Interviewer: What is the target?

Designer: A DUF4160 domain-containing protein, or possibly one domain of it. A nanobody meets it at a site of strands and loops, using CDR2 and CDR3. All structures and binding outcomes here are computed, not measured.

Interviewer: The target sequence is: MVSIFEKKDPRRNWRGYDFILRPGEFAEDPNKEIHIHVIGEKGSMKVRLNPPERDKSQETDLSLSEQRKIEKFIQENLTDIKQKIKKELTNRNIKTNRPF

The starting nanobody, numbered sequentially rather than by an antibody scheme, is: QVQLQESGGGLVQPGGSLRLSCAASGFTVSNYWMGWFRQAPGKEREFVAASSYEFSLTNYADSVKGRFTISTDNAKNTVYLQMNSLNSGDTAVYYCAAQDIFMPTRRRPKSYAYWGQGTQVTVSS

In silico complex, binder last:
């Protein structure tokens, strides 16, 4: 797993959430839509990026209010998040069939 | 083969304490969400506590927060539930469970892949 934000980034652990990429998921299934995992004390969620939106195929323990805050934060940082993901996948020679 | 085995249940007076243990084999507890659930007769299985060693996170049901503590001993591959200030509402069979660390819910029994057989806790005067 890879943290989206580096240790020194003030966005690291924003509101107690970790923003995590699992590069192996996309190596295993190149048709898998690009997403990240948001993990915190109040709950976790899987978030798609085009647009930033919780993957509603899975339940979450997060309130709707927390979900909206997380989605808004991801939208506000979307260019940086996508750039980090592209770098990590490229460094691992992972190709995906889904644009993002 | 994955196995979870609870122990430490018993009869206790109100206000008393118990520590439950869950010994795991076939996987490493530090790589999972480890959870405790309980079921009283005629009721649905309900969430009690969960922890992730990997993310240093813990969750508690509101009814047990401040009284119960979940912890792990990675050397023994064992999860504990320390239960203090017990009351009659805590009487139930307690189950240990495990799920993938990236599951988005940790409070729902259906999301857990592995379950122990349970240990009875009875709180009576």
């Amino acid at each position: 797993m890879v943290s989206i934000f580096e240790k020194k980034d003030p966005r690291r652990n924003w509101r107690g959430y970790d923003f995590i990429l699992r590069p192996g998921e996309f190596a295993e299934d190149p048709n898998k839509e690009i997403h990240i995992h948001v993990i915190g004390e109040k709950g976790s969620m899987k978030v798609r990026l085009n647009p930033p939106e919780r993957d509603k195929s899975q339940e979450t323990d997060l309130s709707l209010s927390e979900q909206r805050k997380i989605e808004k934060f991801i939208q506000e940082n979307l260019t940086d998040i996508k750039q980090k993901i592209k770098k990590e996948l490229t460094n691992r020679n992972i190709k995906t069939n889904r644009p993002f | 083969q994955v196995q979870l085995q609870e122990s430490g249940g018993g009869l206790v007076q109100p206000g008393g304490s118990l520590r439950l243990s869950c010994a795991a084999s076939g996987f490493t507890v530090s790589n999972y969400w480890m959870g405790w659930f309980r079921q009283a007769p005629g009721k649905e299985r309900e969430f009690v506590a969960a922890s992730s060693y990997e993310f240093s996170l813990t969750n508690y049901a509101d009814s047990v927060k401040g009284r119960f503590t979940i912890s792990t001993d990675n050397a023994k591959n064992t999860v504990y539930l320390q239960m203090n200030s017990l009351n009659s509402g805590d009487t139930a069979v307690y189950y240990c469970a495990a799920q993938d660390i990236f599951m988005p819910t940790r409070r729902r029994p259906k999301s857990y892949a592995y379950w122990g057989q349970g240990t009875q806790v009875t709180v009576s005067s």

Each mutant is compared with the parent sequence, the best design so far. In CDR3, the binder's Thr105 touches target Thr60 and hydrogen-bonds to Asp61. Is T105V tolerated?

Designer: No, predicted affinity is lost. Valine lies against target Glu59, Thr60 and Asp61, but has no hydroxyl to offer the carboxylate, which probably explains the drop.

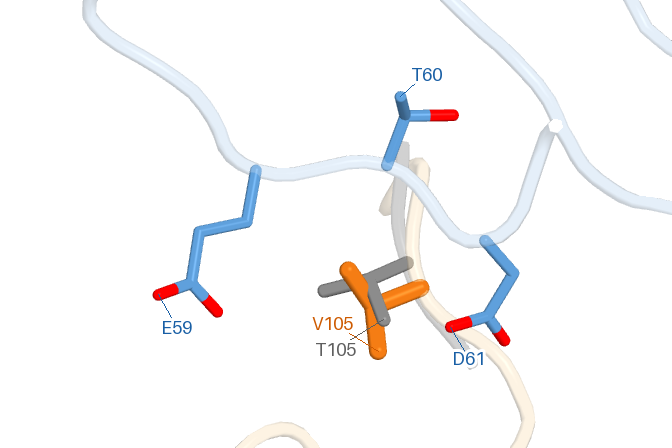
T105V beside target Glu59, Thr60 and Asp61, with the old side chain gray, the new one orange and target residues blue. Throughout, dashed lines are the polar contacts of just the one model drawn; some don't hold up in repeat predictions, and the text doesn't count them.

Interviewer: The binder's Phe102, in CDR3, rests on target Met1, Ile20, Arg22, His37 and Ile39. Is F102S worth pursuing?

Designer: No, it is predicted to bind worse. Serine hydrogen-bonds to target Arg22 and still touches His37, but leaves the methionine and both isoleucines. One polar bond apparently cannot replace that hydrophobic cover.

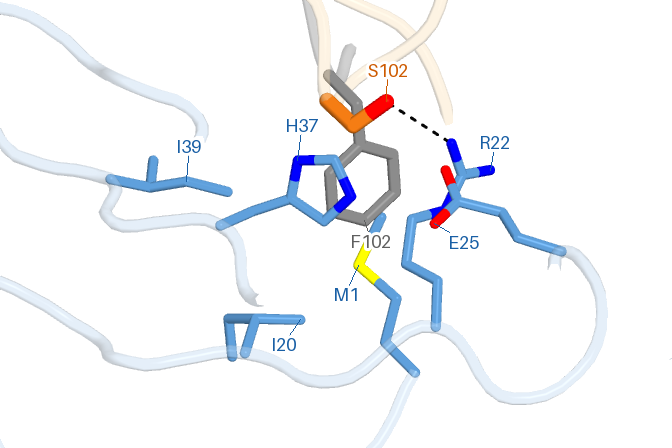
F102S with target Met1, Ile20, Arg22, His37 and Ile39.

Interviewer: The binder's Arg106, also in CDR3, hydrogen-bonds to target Ser44 and the Gly40 backbone, and touches Gly43. Would R106N disrupt binding?

Designer: Yes, severely, in the prediction. Asparagine bonds to the target's Glu41 backbone but loses those contacts. It is probably too short to bridge the same groups.

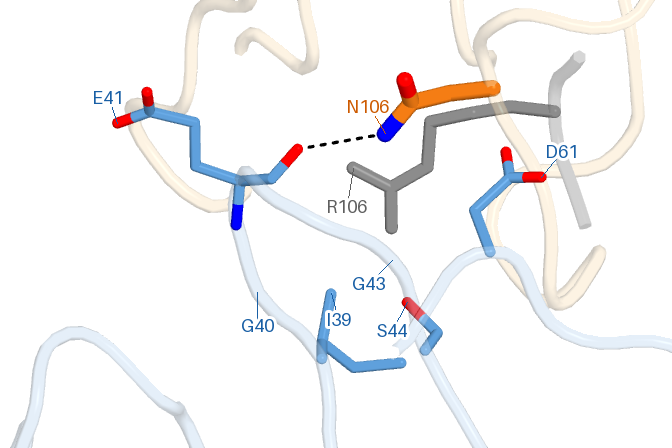
R106N with target Gly40, Glu41, Gly43 and Ser44.

Interviewer: In CDR2, the binder's Leu57 sits against target Gly40 and Glu41. Does L57M tend to improve or spoil binding?

Designer: It tends to improve predicted binding, and joins the parent sequence. Methionine keeps both contacts and adds target Asp18 and Ile39, plausibly because its longer, flexible chain reaches further across the strands.

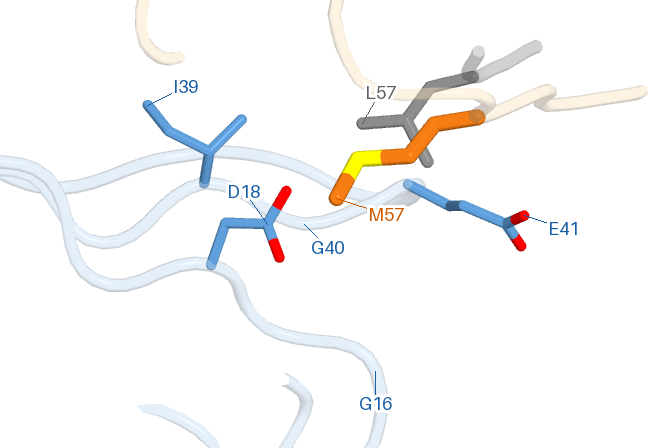
L57M with target Asp18, Ile39, Gly40 and Glu41.

Interviewer: The binder's Pro104, in CDR3, touches target Gln58, Glu59 and Thr60, with a backbone bond to Ser44. With P104Q, is binding tightened or loosened?

Designer: Tightened, by the look of the model, so it carries forward. Glutamine lies along target Met45 and hydrogen-bonds to Arg54 and the backbones of Lys46 and Asp55. Its amide both donates and accepts hydrogen bonds, which likely suits this polar spot.

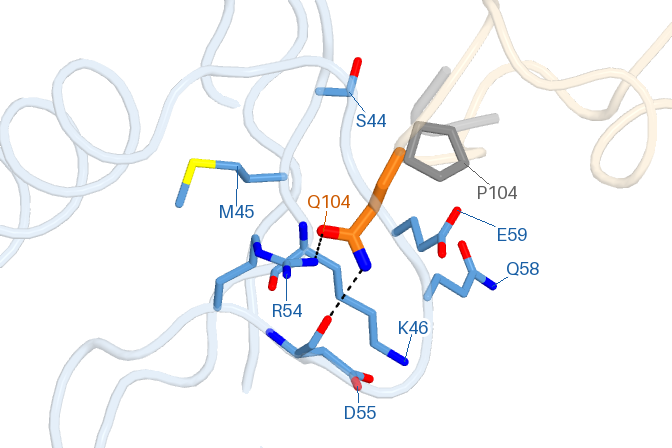
P104Q with target Ser44, Met45, Lys46, Arg54 and Asp55.

Interviewer: The binder's Met57 touches target Ile39, Gly40 and Glu41. In CDR3, its Met103 touches target Gln58, while Ser111 has no lasting contact. Are M57L, M103A and S111Y tolerated together?

Designer: Yes, predicted affinity even improves, and all three enter the parent sequence. Leucine gives up target Ile39, and alanine only grazes the surface. Tyrosine lies against target Gln58 and Glu59, hydrogen-bonding to the latter, and binder Asp100 gains a salt bridge to target Arg22. These additions may help, but this mutant cannot apportion credit.

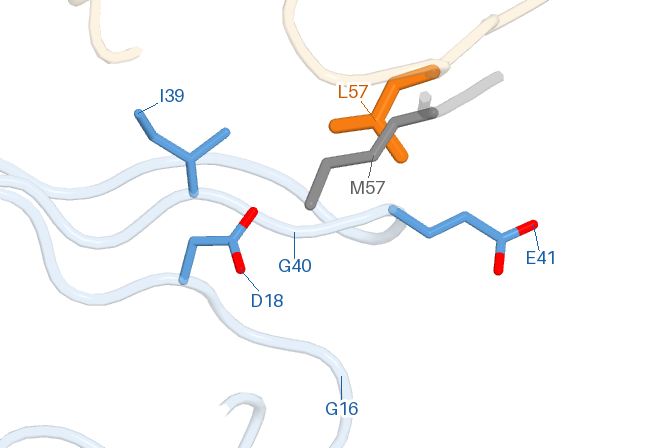
M57L with target Ile39, Gly40 and Glu41.

Interviewer: So binder Asp100 pairs with target Arg22, Phe102 covers the hydrophobic patch, and Tyr111 bonds to target Glu59. Is a mutant with D100Q, F102L and Y111F worth pursuing?

Designer: No, it is predicted to bind far worse. The salt bridge goes, leucine misses target Ile20 and Ile39, and phenylalanine loses Glu59. Any of these losses could contribute.

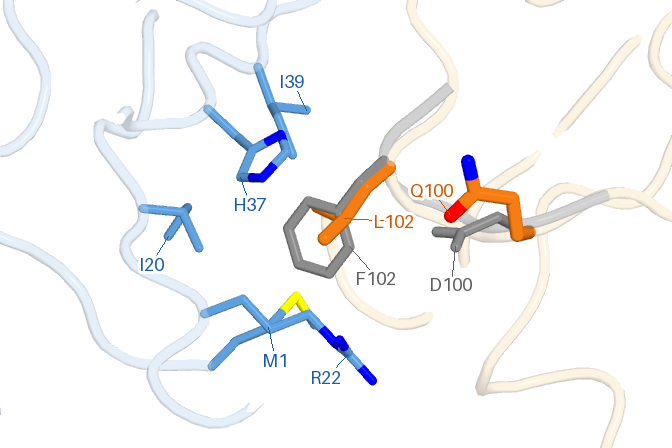
F102L and D100Q with target Met1, Ile20, Arg22, His37 and Ile39.

Interviewer: The binder's Tyr111 contacts target Gln58 and Glu59. Would Y111K alone disrupt binding?

Designer: Yes, predicted binding weakens. Despite its positive charge, lysine forms no salt bridge with target Glu59 and touches only Gln58. Binder Asp100 also loses target Arg22, so the tyrosine may help position the whole loop.

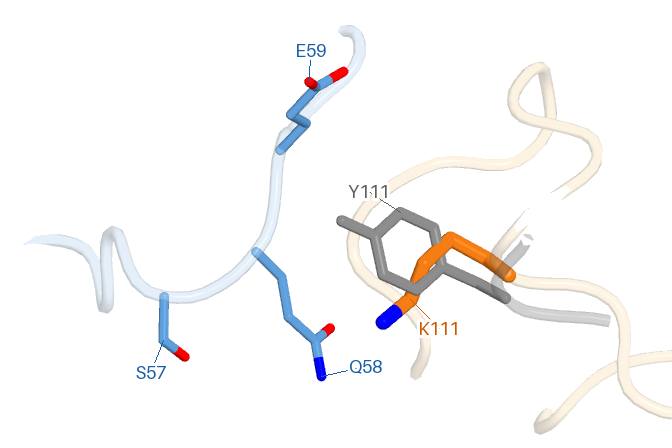
Y111K with target Ser57, Gln58 and Glu59.

Interviewer: Binder Ala103 skims target Ser44 and Gln58, Gln104 holds its hydrogen-bond network, and Tyr111 engages target Glu59. Do A103M, Q104L and Y111S together improve or spoil binding?

Designer: They spoil predicted binding badly. Methionine makes little contact and serine nothing steady. Leucine nestles against target Met45 but cannot make the amide's bonds to Lys46, Arg54 and Asp55. Lost polar contacts are a likely cause, though the substitutions aren't separated.

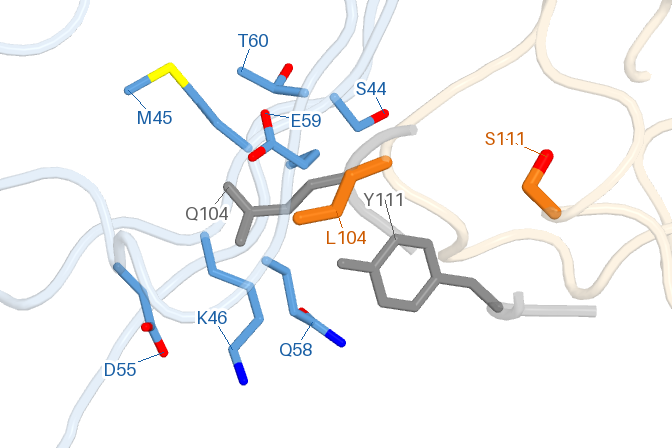
Q104L and Y111S with target Met45, Lys46, Asp55, Gln58 and Glu59.

Interviewer: Binder Thr105 now hydrogen-bonds to target Asp61 and, through its backbone, Gln58. With T105P, is binding tightened or loosened?

Designer: Greatly loosened, in the prediction. Proline touches target Glu59, Thr60 and Asp61, but has neither a hydroxyl nor a backbone NH, and both bonds vanish. Its rigid ring may also distort the loop, since binder Gln104 loses target Lys46.

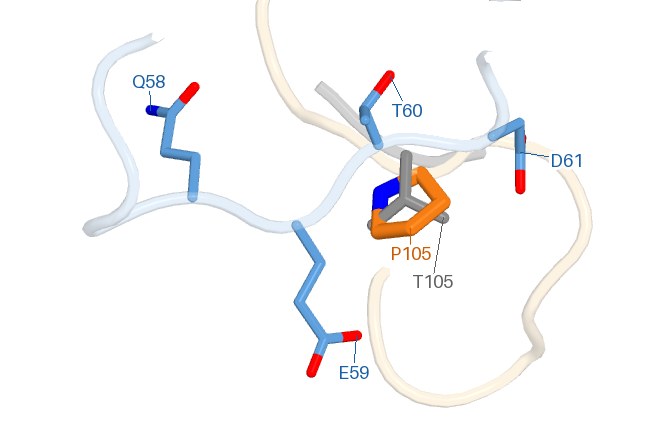
T105P with target Gln58, Glu59, Thr60 and Asp61.

Interviewer: In CDR3, binder Ile101 has no stable contact, Phe102 covers the hydrophobic patch, and Thr105 bonds to target Asp61. Are I101V, F102P and T105V tolerated together?

Designer: No, predicted affinity falls sharply. The model cannot place this mutant reliably, so there are no new contacts to interpret. Losing both the ring and the hydroxyl is a plausible cause, given the earlier mutants.

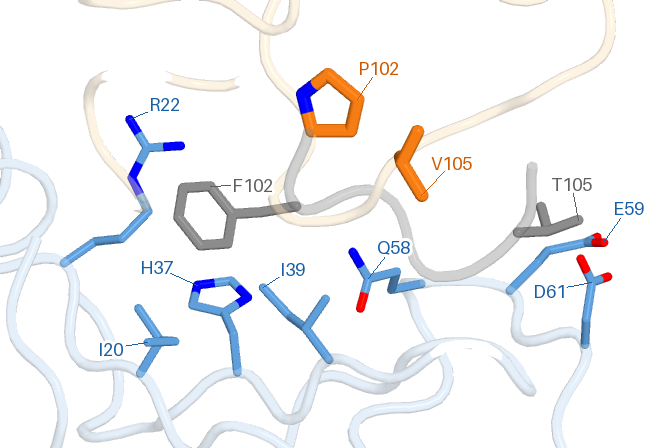
F102P and T105V with target Ile20, Arg22, His37, Ile39 and Asp61.

Interviewer: Binder Gln104 bonds to target Lys46, Arg54 and Asp55, among others. Is returning to proline with Q104P worth pursuing?

Designer: No, it is predicted to bind far worse. Proline keeps a contact with target Gln58 and makes a backbone bond to Ser44, but the network is gone. This single substitution supports the idea that the amide anchors the loop.

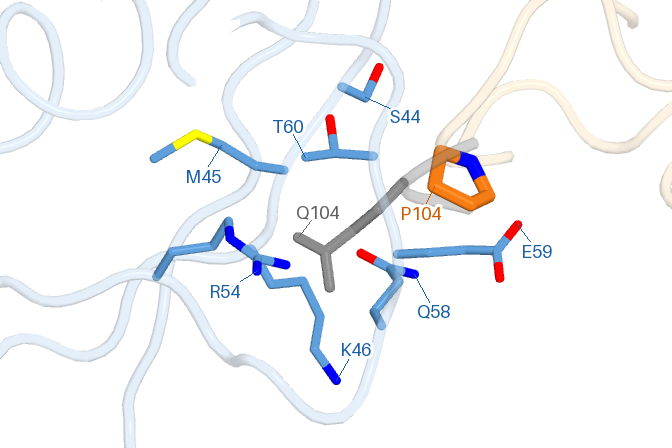
Q104P with target Ser44, Met45, Lys46, Arg54 and Gln58.

Interviewer: The binder's Arg107, in CDR3, leans on target Asp61. Would R107K disrupt binding?

Designer: No, predicted binding looks undisturbed, and the parent sequence keeps arginine. Lysine makes the same contact, so either long, basic side chain seems adequate.

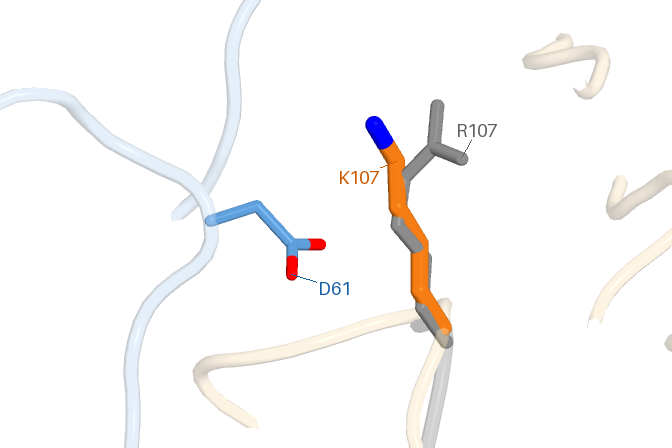
R107K beside target Asp61.

Interviewer: Binder Leu57 touches target Gly40 and Glu41, Asn59 in CDR2 bonds to the Glu41 backbone, and Asp100 pairs with target Arg22. Do L57S, N59Y and D100T together improve or spoil binding?

Designer: They spoil it considerably, by prediction. Serine and threonine find no lasting partner, and tyrosine merely brushes target Asp61. Binder Arg107 gains a salt bridge to that aspartate, apparently too little to offset the combined losses.

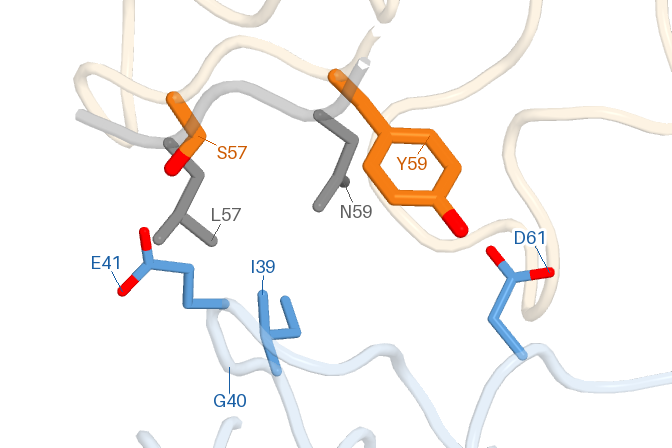
N59Y and L57S with target Ile39, Gly40, Glu41 and Asp61.

Interviewer: Binder Arg106 now hydrogen-bonds to target Ser44 and the backbones of Gly40, Glu41 and Gly43. With R106M, is binding tightened or loosened?

Designer: Much loosened, by the look of the model. Methionine contacts only target Asp61, keeping the backbone bond there. With asparagine also faring poorly, the position seems to need both reach and several hydrogen-bond donors.

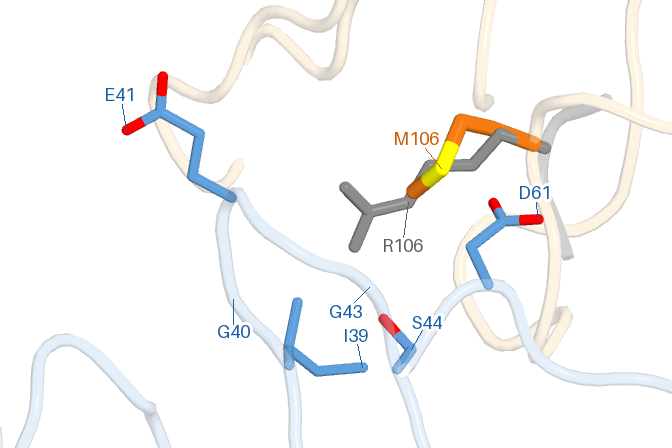
R106M with target Gly40, Glu41, Gly43, Ser44 and Asp61.

Interviewer: Binder Asp100 pairs with target Arg22, Gln104 bonds to target Lys46, Arg54 and Asp55, and Thr105 lines the target loop from Gln58 to Asp61. Are D100W, Q104Y and T105H tolerated together?

Designer: No, much predicted affinity is lost. Tryptophan touches target Arg22 without a salt bridge, tyrosine trades those three bonds for one to His37, and histidine retains only Asp61. The rings may fit poorly, but none can be blamed individually.

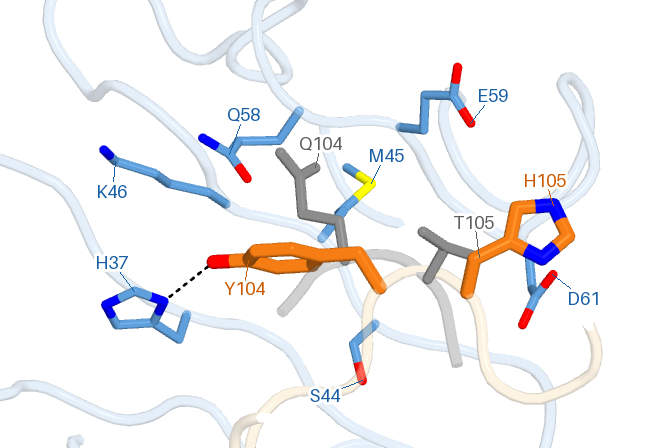
Q104Y and T105H with target His37, Met45, Lys46, Gln58 and Asp61.

Interviewer: In CDR2, the binder's Glu54 touches target Met1. Is E54Q worth pursuing?

Designer: Not for binding, which is predicted to be about unchanged, so the parent sequence stands. Glutamine makes the same contact, suggesting the charge matters little.

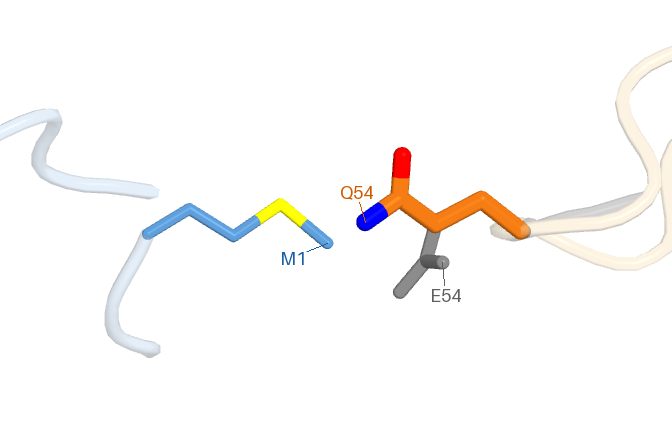
E54Q beside target Met1.

Interviewer: Binder Thr105 touches target Gln58, Glu59 and Thr60 and hydrogen-bonds to Asp61. Would T105S disrupt binding?

Designer: No, predicted binding looks about the same, and threonine stays. Serine loses the other contacts but keeps the bond to target Asp61, while binder Lys110 gains a salt bridge to target Glu59. Set against valine, this suggests the hydroxyl matters more than the methyl.

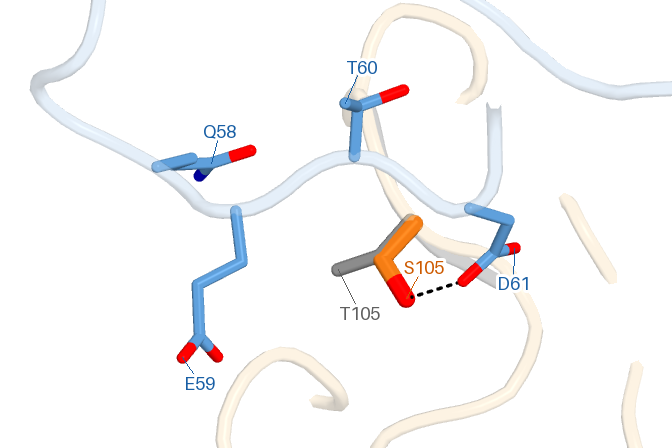
T105S with target Gln58, Glu59, Thr60 and Asp61.

Interviewer: Which design is best overall?

Designer: The one carrying M103A, P104Q and S111Y, with binder position 57 back at leucine. It is predicted to bind far better than the start, with a confidently modelled interface.

Its sequence is: QVQLQESGGGLVQPGGSLRLSCAASGFTVSNYWMGWFRQAPGKEREFVAASSYEFSLTNYADSVKGRFTISTDNAKNTVYLQMNSLNSGDTAVYYCAAQDIFAQTRRRPKYYAYWGQGTQVTVSS

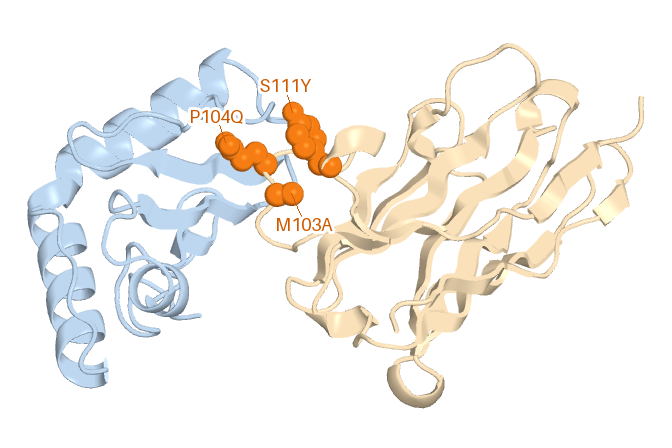
The final complex, with the target pale blue, the binder pale orange and side chains that differ from the start as orange spheres.

Interviewer: What does this target want from a binder?

Designer: The predictions favor a CDR3 that combines hydrophobic cover with well-placed hydrogen bonds. That means phenylalanine at binder position 102 over target Met1, Ile20 and Ile39; glutamine at 104 reaching target Lys46, Arg54 and Asp55; a small hydroxyl side chain at 105 for target Asp61; arginine at 106 for the target backbone around Gly40; and tyrosine at 111 beside target Glu59.

Binder Asp100 opposite target Arg22, and CDR2's Leu57 or Met57 and Asn59 near target Glu41, look useful, though the evidence for aspartate and asparagine comes only from combined substitutions. Binder positions 54 and 107 accept the conservative changes tried. The predictions disfavor shrinking the ring at 102, placing proline at 104 or 105, and exchanging the loop's hydrogen-bonding side chains for hydrophobic ones.